Design review: an antibody Fv against a bacterial DUF1330 domain-containing protein

Target sequence: MEENHQNINKEGLAVLSTFDESTPVFMLNYLNYKEQVSSTGKTGKETYKEYMKAAFPFFQKIEAEIIFKGKPMTTIIGPSEEKLWDEVLIVKYANKNEFFKLMQFKEYPRELRASALSDSRLICCKL

Starting Fv, numbered sequentially along each chain: VH: QVQLVQSGAEVKKPGASVKVSCKAFGYISKFNADHWVRQAPGQGLEWVGWINDELEIENYAQKFQGRVTMTRDTSISTAYMELSRLRSDDTAVYYCARLPGPGLLVFIWGQGTMVTVSS VL: DIQMTQSPSSVSASVGDRVTIACRASESIGKYLNWYQQRPGKAPQLLIYAASSLKSGVPSRFSGSGSGTDFTLTINSLQPEDFATYYCQQVYSSSGTFGGGTKLEIK

All structures and outcomes here were predicted by a model, and none was tested experimentally.

1. VH F31L with VL G30D and Y92N was predicted to stabilize the complex and became the current lead. VL Asn92 gave up the tyrosine's contact with target Glu107 but added hydrogen bonding to target Lys61, a possible source of the gain. The smaller VH Leu31 still met target Ala64, Glu65 and Ile66 but no longer reached Phe56, Phe59 or Val91. VL Asp30 made no lasting contact.

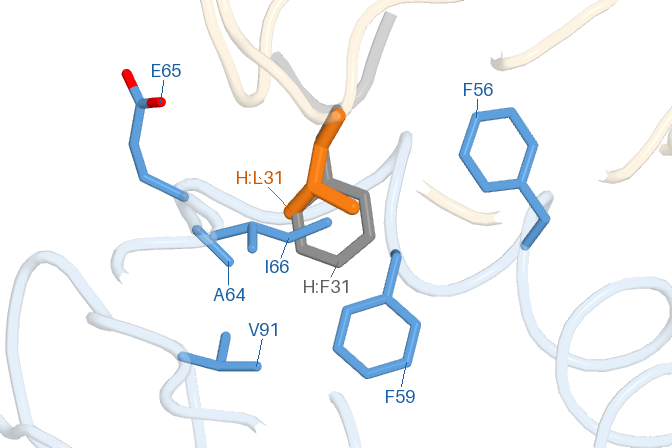
VH F31L (old side chain gray, new orange) beside target Phe56, Phe59, Ala64, Glu65, Ile66 and Val91 (blue). Dashes in these pictures mark polar contacts in a single prediction; the text goes by what most predictions agree on, which may be fewer bonds.

2. VH S29F and L31F with VL N92Y made binding less likely, by the model. Both reversions recovered their earlier contacts, but VL Tyr92 lost the added bond to target Lys61, and VH Phe29 lost the serine's hydrogen bond to target Glu65. These polar losses may have outweighed the restored packing.

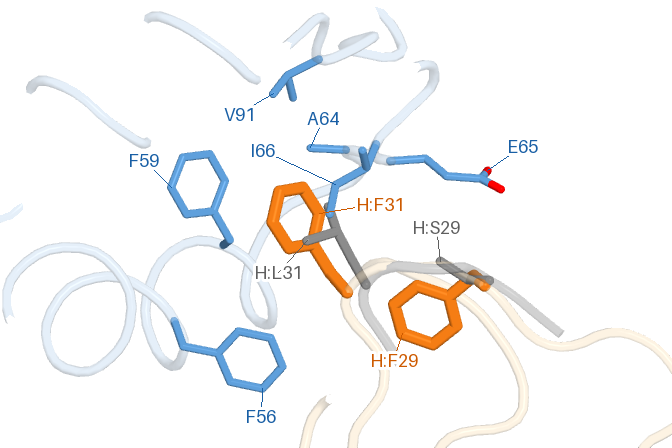
VH L31F and S29F near target Phe56, Phe59, Glu65 and Ile66.

3. VH A33M, N59E and P102F were predicted to destabilize the complex greatly. VH Met33 and Glu59 kept the same partners, target Phe56 and Lys53. VH Phe102 left target Glu65 and only grazed Ile62 and Glu63, suggesting that the compact, rigid proline fitted better.

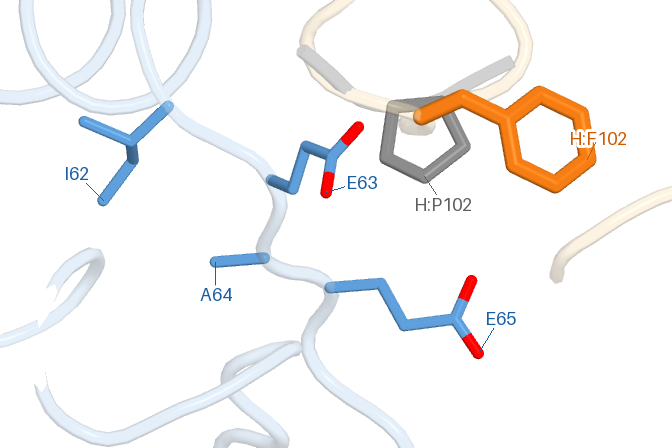
VH P102F beside target Ile62 through Glu65.

4. With VH L31F, N52V and G101R, the model judged binding much more likely, and this variant became the current lead. VH Phe31 now lay against target Ile66 and Lys69. VH Val52 offered target Phe56 a nonpolar neighbor in place of an amide, plausibly a better match, while VH Arg101 found no stable partner. The gain came although VH Leu55 left target Phe56 and VH Glu56 lost a backbone hydrogen bond to target Lys49. No single mutation could be credited.

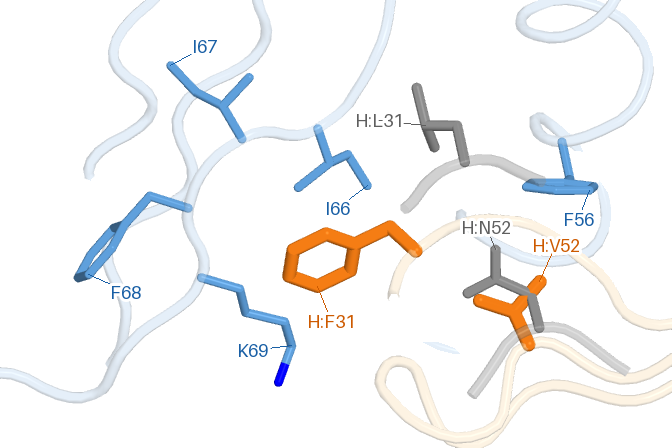
VH L31F and N52V near target Phe56, Ile66 and Lys69, with the old binder laid onto the new pose.

5. VH L105V with VL Y32L and S94Y was much less likely to bind, by the model. The shorter VH Val105 lost target Gln60 and Lys61, and VH Pro102 lost target Glu63. VL Leu32 stayed on target Lys61, and VL Tyr94 spread across target Phe56, Pro57 and Gln60, evidently without compensating.

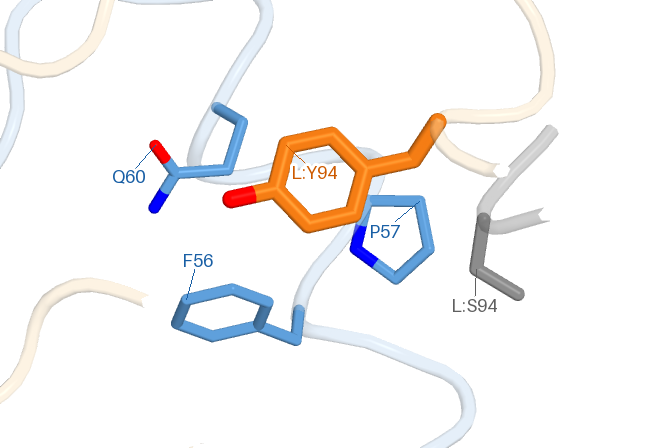
VL S94Y beside target Phe56, Pro57 and Gln60.

6. VH D53P and E58W stabilized the predicted complex and were carried into the current lead. The contacts did not explain why: VH Pro53 did not engage the target, VH Trp58 kept the existing backbone hydrogen bond to target Lys53, and VH Ile57 lost target Phe56.

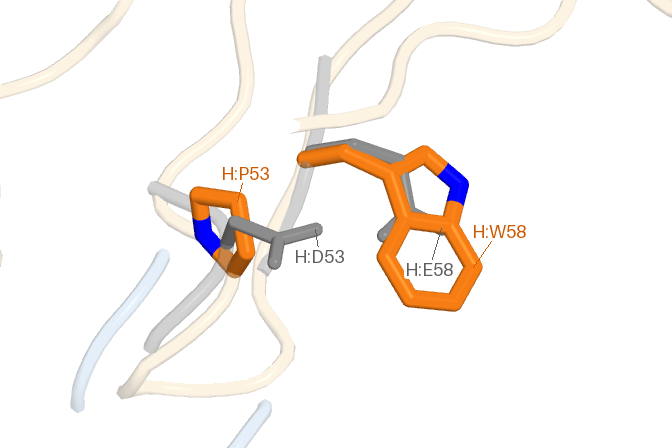
VH E58W and D53P, with no target residue close enough to draw.

7. For VH L55W with VL S93L, the prediction was a strongly destabilized complex. VH Trp55 held target Met52 and Ile66 but lost Lys69, as did VH Phe31, while VH Ile57 shifted off target Lys49 and Met52. The bulky indole may have disturbed its neighbors, outweighing the closer contact of VL Leu93 with target Pro57 and Gln60.

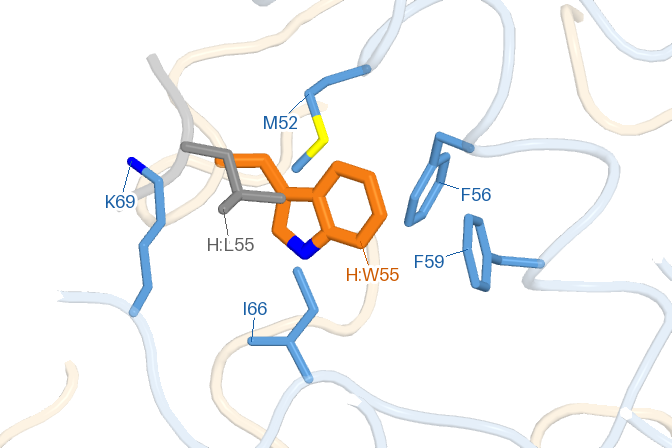
VH L55W among target Met52, Phe56, Phe59, Ile66 and Lys69.

8. VH S29D and L55N with VL S94K made binding far less likely in the model. The polar VH Asn55 kept target Met52 but lost Ile66 and Lys69. VH Asp29 put a negative charge near target Glu65, probably causing repulsion. VL Lys94 remained against target Pro57.

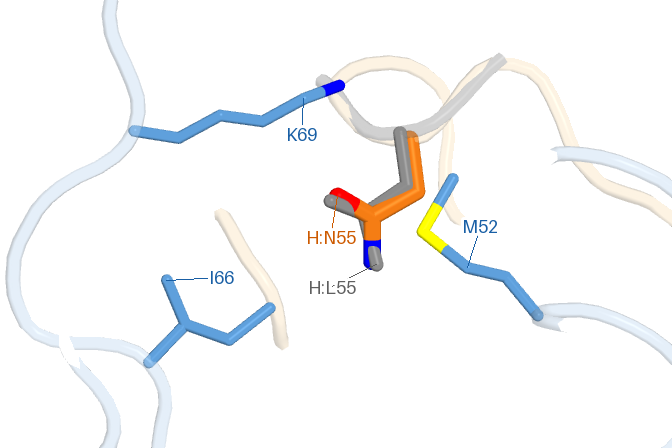
VH L55N with target Met52, Ile66 and Lys69.

9. VH F31I and L55R with VL S93K were predicted to destabilize the complex severely. VH Ile31 and Arg55 both lost target Lys69, and the arginine also lost target Met52, consistent with this patch preferring leucine to a charged side chain. A new salt bridge from VL Lys93 to target Glu107 did not rescue the variant.

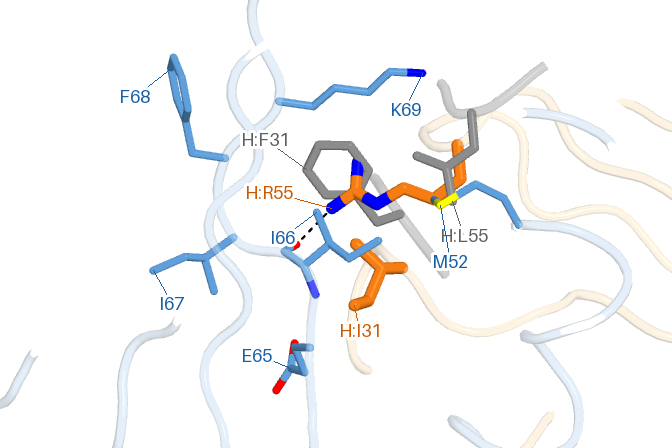
VH L55R and F31I near target Met52, Glu65, Ile66 and Lys69.

10. VH I28T with VL N92Y and S94G lowered the modelled likelihood of binding. VL Tyr92 again reached target Glu107 at the expense of a hydrogen bond to Lys61, supporting a preference for asparagine. VL Gly94, lacking a side chain, only brushed target Pro57. VH Thr28 stayed outside the interface.

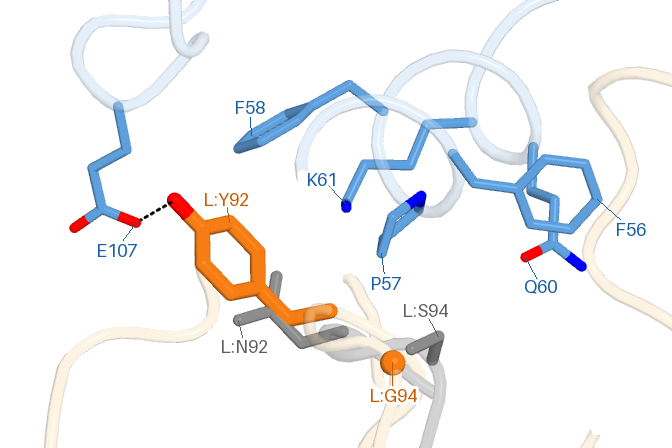
VL N92Y and S94G near target Pro57, Gln60, Lys61 and Glu107.

11. The variant with VH E56Y, I57Y and P102N was far less likely to bind, by the model. The neutral VH Tyr56 could not keep the salt bridge to target Lys49, and VH Tyr57 left that lysine too. New hydrogen bonds, from VH Tyr57 to target Lys53 and from VH Asn102 to target Ala64 and Glu65, apparently did not repay the loss.

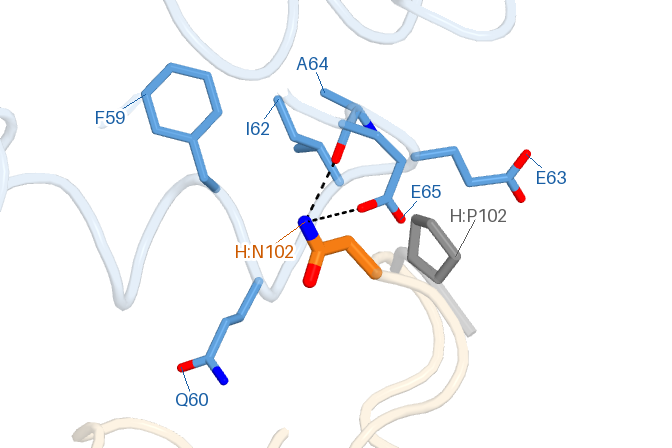
VH P102N beside target Phe59, Gln60, Ala64 and Glu65.

12. VH I57E, W58Y and P102M greatly destabilized the modelled complex. VH Glu57 bonded to the backbone of target Lys53 but gave up the isoleucine's packing against Lys49 and Met52, perhaps a poor place for a carboxylate. VH Tyr58 lost the backbone bond to target Lys53, and VH Met102 moved from target Glu63 and Glu65 to Phe56 and Gln60.

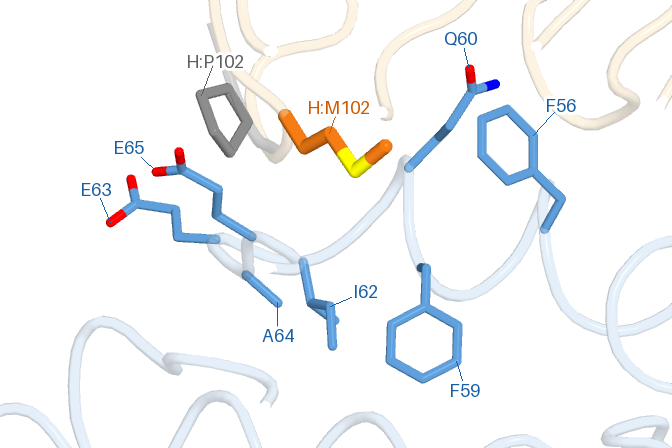
VH P102M near target Phe56, Gln60, Glu63 and Glu65.

13. Pairing VH L105F with VL N92L made predicted binding much less likely. VL Leu92 kept the backbone bond to target Lys61, but its side chain could not hydrogen-bond. VH Phe105 shifted from target Gln60 to Lys61, while VH Leu99 and Pro102 lost their former partners, suggesting that the ring rearranged CDR-H3.

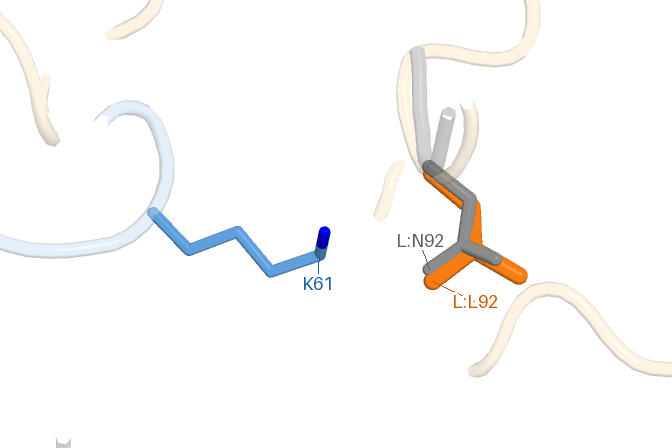
VL N92L beside target Lys61.

14. VH E56F and G103Q with VL Y32D brought a large predicted destabilization. VL Asp32 gained a salt bridge to target Lys61, but VL Asn92 lost a hydrogen bond there, and VH Phe56 forfeited the salt bridge to target Lys49. VH Gln103 lost the backbone bond to target Ile62, which may depend on glycine's conformational freedom.

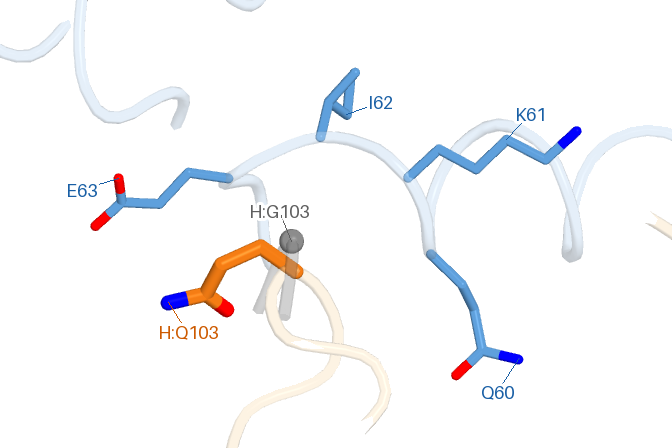
VH G103Q alongside target Gln60 through Glu63.

15. VH N59P and L99R with VL Y32F left the Fv far less likely to bind, by the model. VH Arg99 and VL Phe32 kept their partners, target Gln60 and Lys61, though VH Leu105 lost the glutamine. VH Pro59 scarcely reached target Lys53 and VH Trp58 lost its bond to it, so the proline may have distorted CDR-H2.

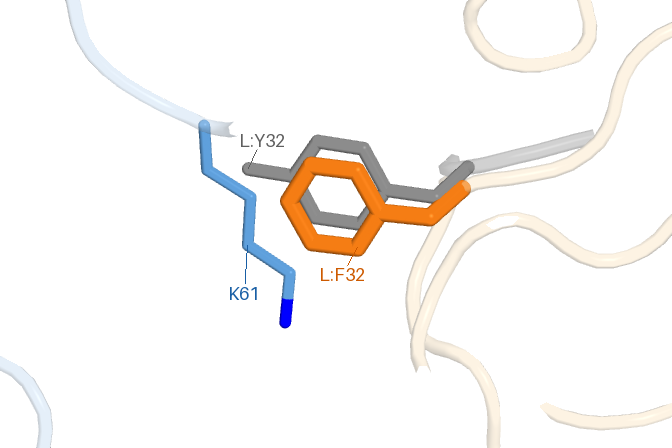
VL Y32F next to target Lys61.

16. VH P102R with VL Y32W was predicted to destabilize the complex. The contacts gave no clear reason: VH Arg102 added a salt bridge to target Glu65 and a hydrogen bond to the Ala64 backbone, and VL Trp32 still rested against target Lys61.

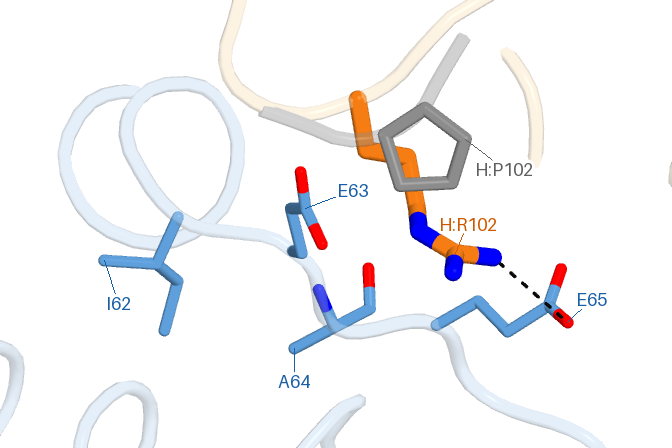
VH P102R alongside target Ile62 through Glu65.

17. VH W50G, E54D and L105G sharply reduced the predicted likelihood of binding. The glycines removed the packing of VH Trp50 against target Lys53 and Phe56 and of VH Leu105 against target Gln60, probably the main cost. VH Asp54, like the glutamate before it, only skimmed target Lys69.

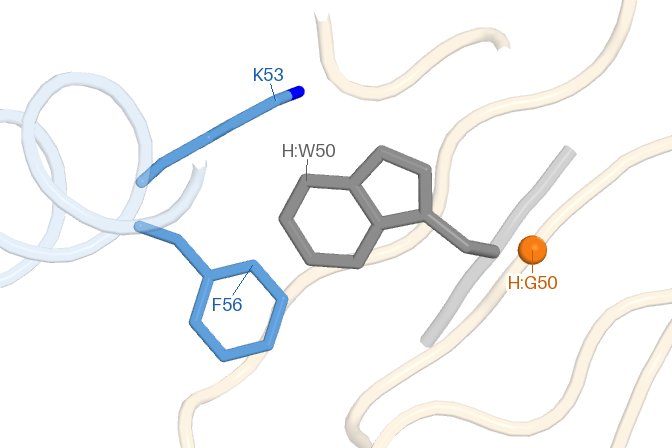
VH W50G with target Lys53 and Phe56.

Variant 6 was the best overall and, by the model, far more likely to bind than the starting Fv. It carried VH N52V, D53P, E58W and G101R with VL G30D and Y92N, and VH position 31 had returned to phenylalanine.

Final sequence: VH: QVQLVQSGAEVKKPGASVKVSCKAFGYISKFNADHWVRQAPGQGLEWVGWIVPELEIWNYAQKFQGRVTMTRDTSISTAYMELSRLRSDDTAVYYCARLPRPGLLVFIWGQGTMVTVSS VL: DIQMTQSPSSVSASVGDRVTIACRASESIDKYLNWYQQRPGKAPQLLIYAASSLKSGVPSRFSGSGSGTDFTLTINSLQPEDFATYYCQQVNSSSGTFGGGTKLEIK

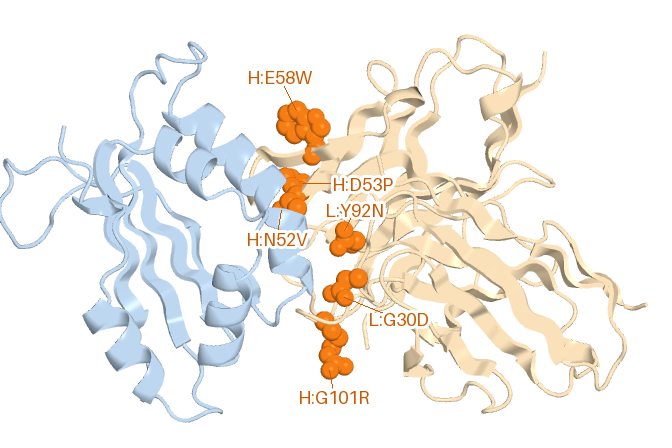
The final complex, with the target pale blue, the binder pale orange and side chains that differ from the start as orange spheres.

Because mutations always came in groups, preferences at single positions remained inferences. On the target helix, the predictions favored nonpolar VH Ala33, Trp50 and Val52 around target Phe56, aliphatic VH Ile57 against target Lys49, Met52 and Lys53, and acidic VH Glu56 paired with target Lys49. Further along, they favored VH Leu99 and Leu105 at target Gln60, with the ring of VL Tyr32 and the amide of VL Asn92 at target Lys61. On the adjoining loop and strand, they favored VH Gly103 bonded to the target Ile62 backbone, compact VH Pro102 at target Glu63 and Glu65, and hydrophobic VH Phe31 and Leu55 over target Ile66 and Lys69. They disfavored variants that made VH Leu55 or Ile57 bulkier or polar, removed the charge of VH Glu56, or replaced VH Trp50, Pro102, Gly103 or Leu105, even when new hydrogen bonds or salt bridges formed.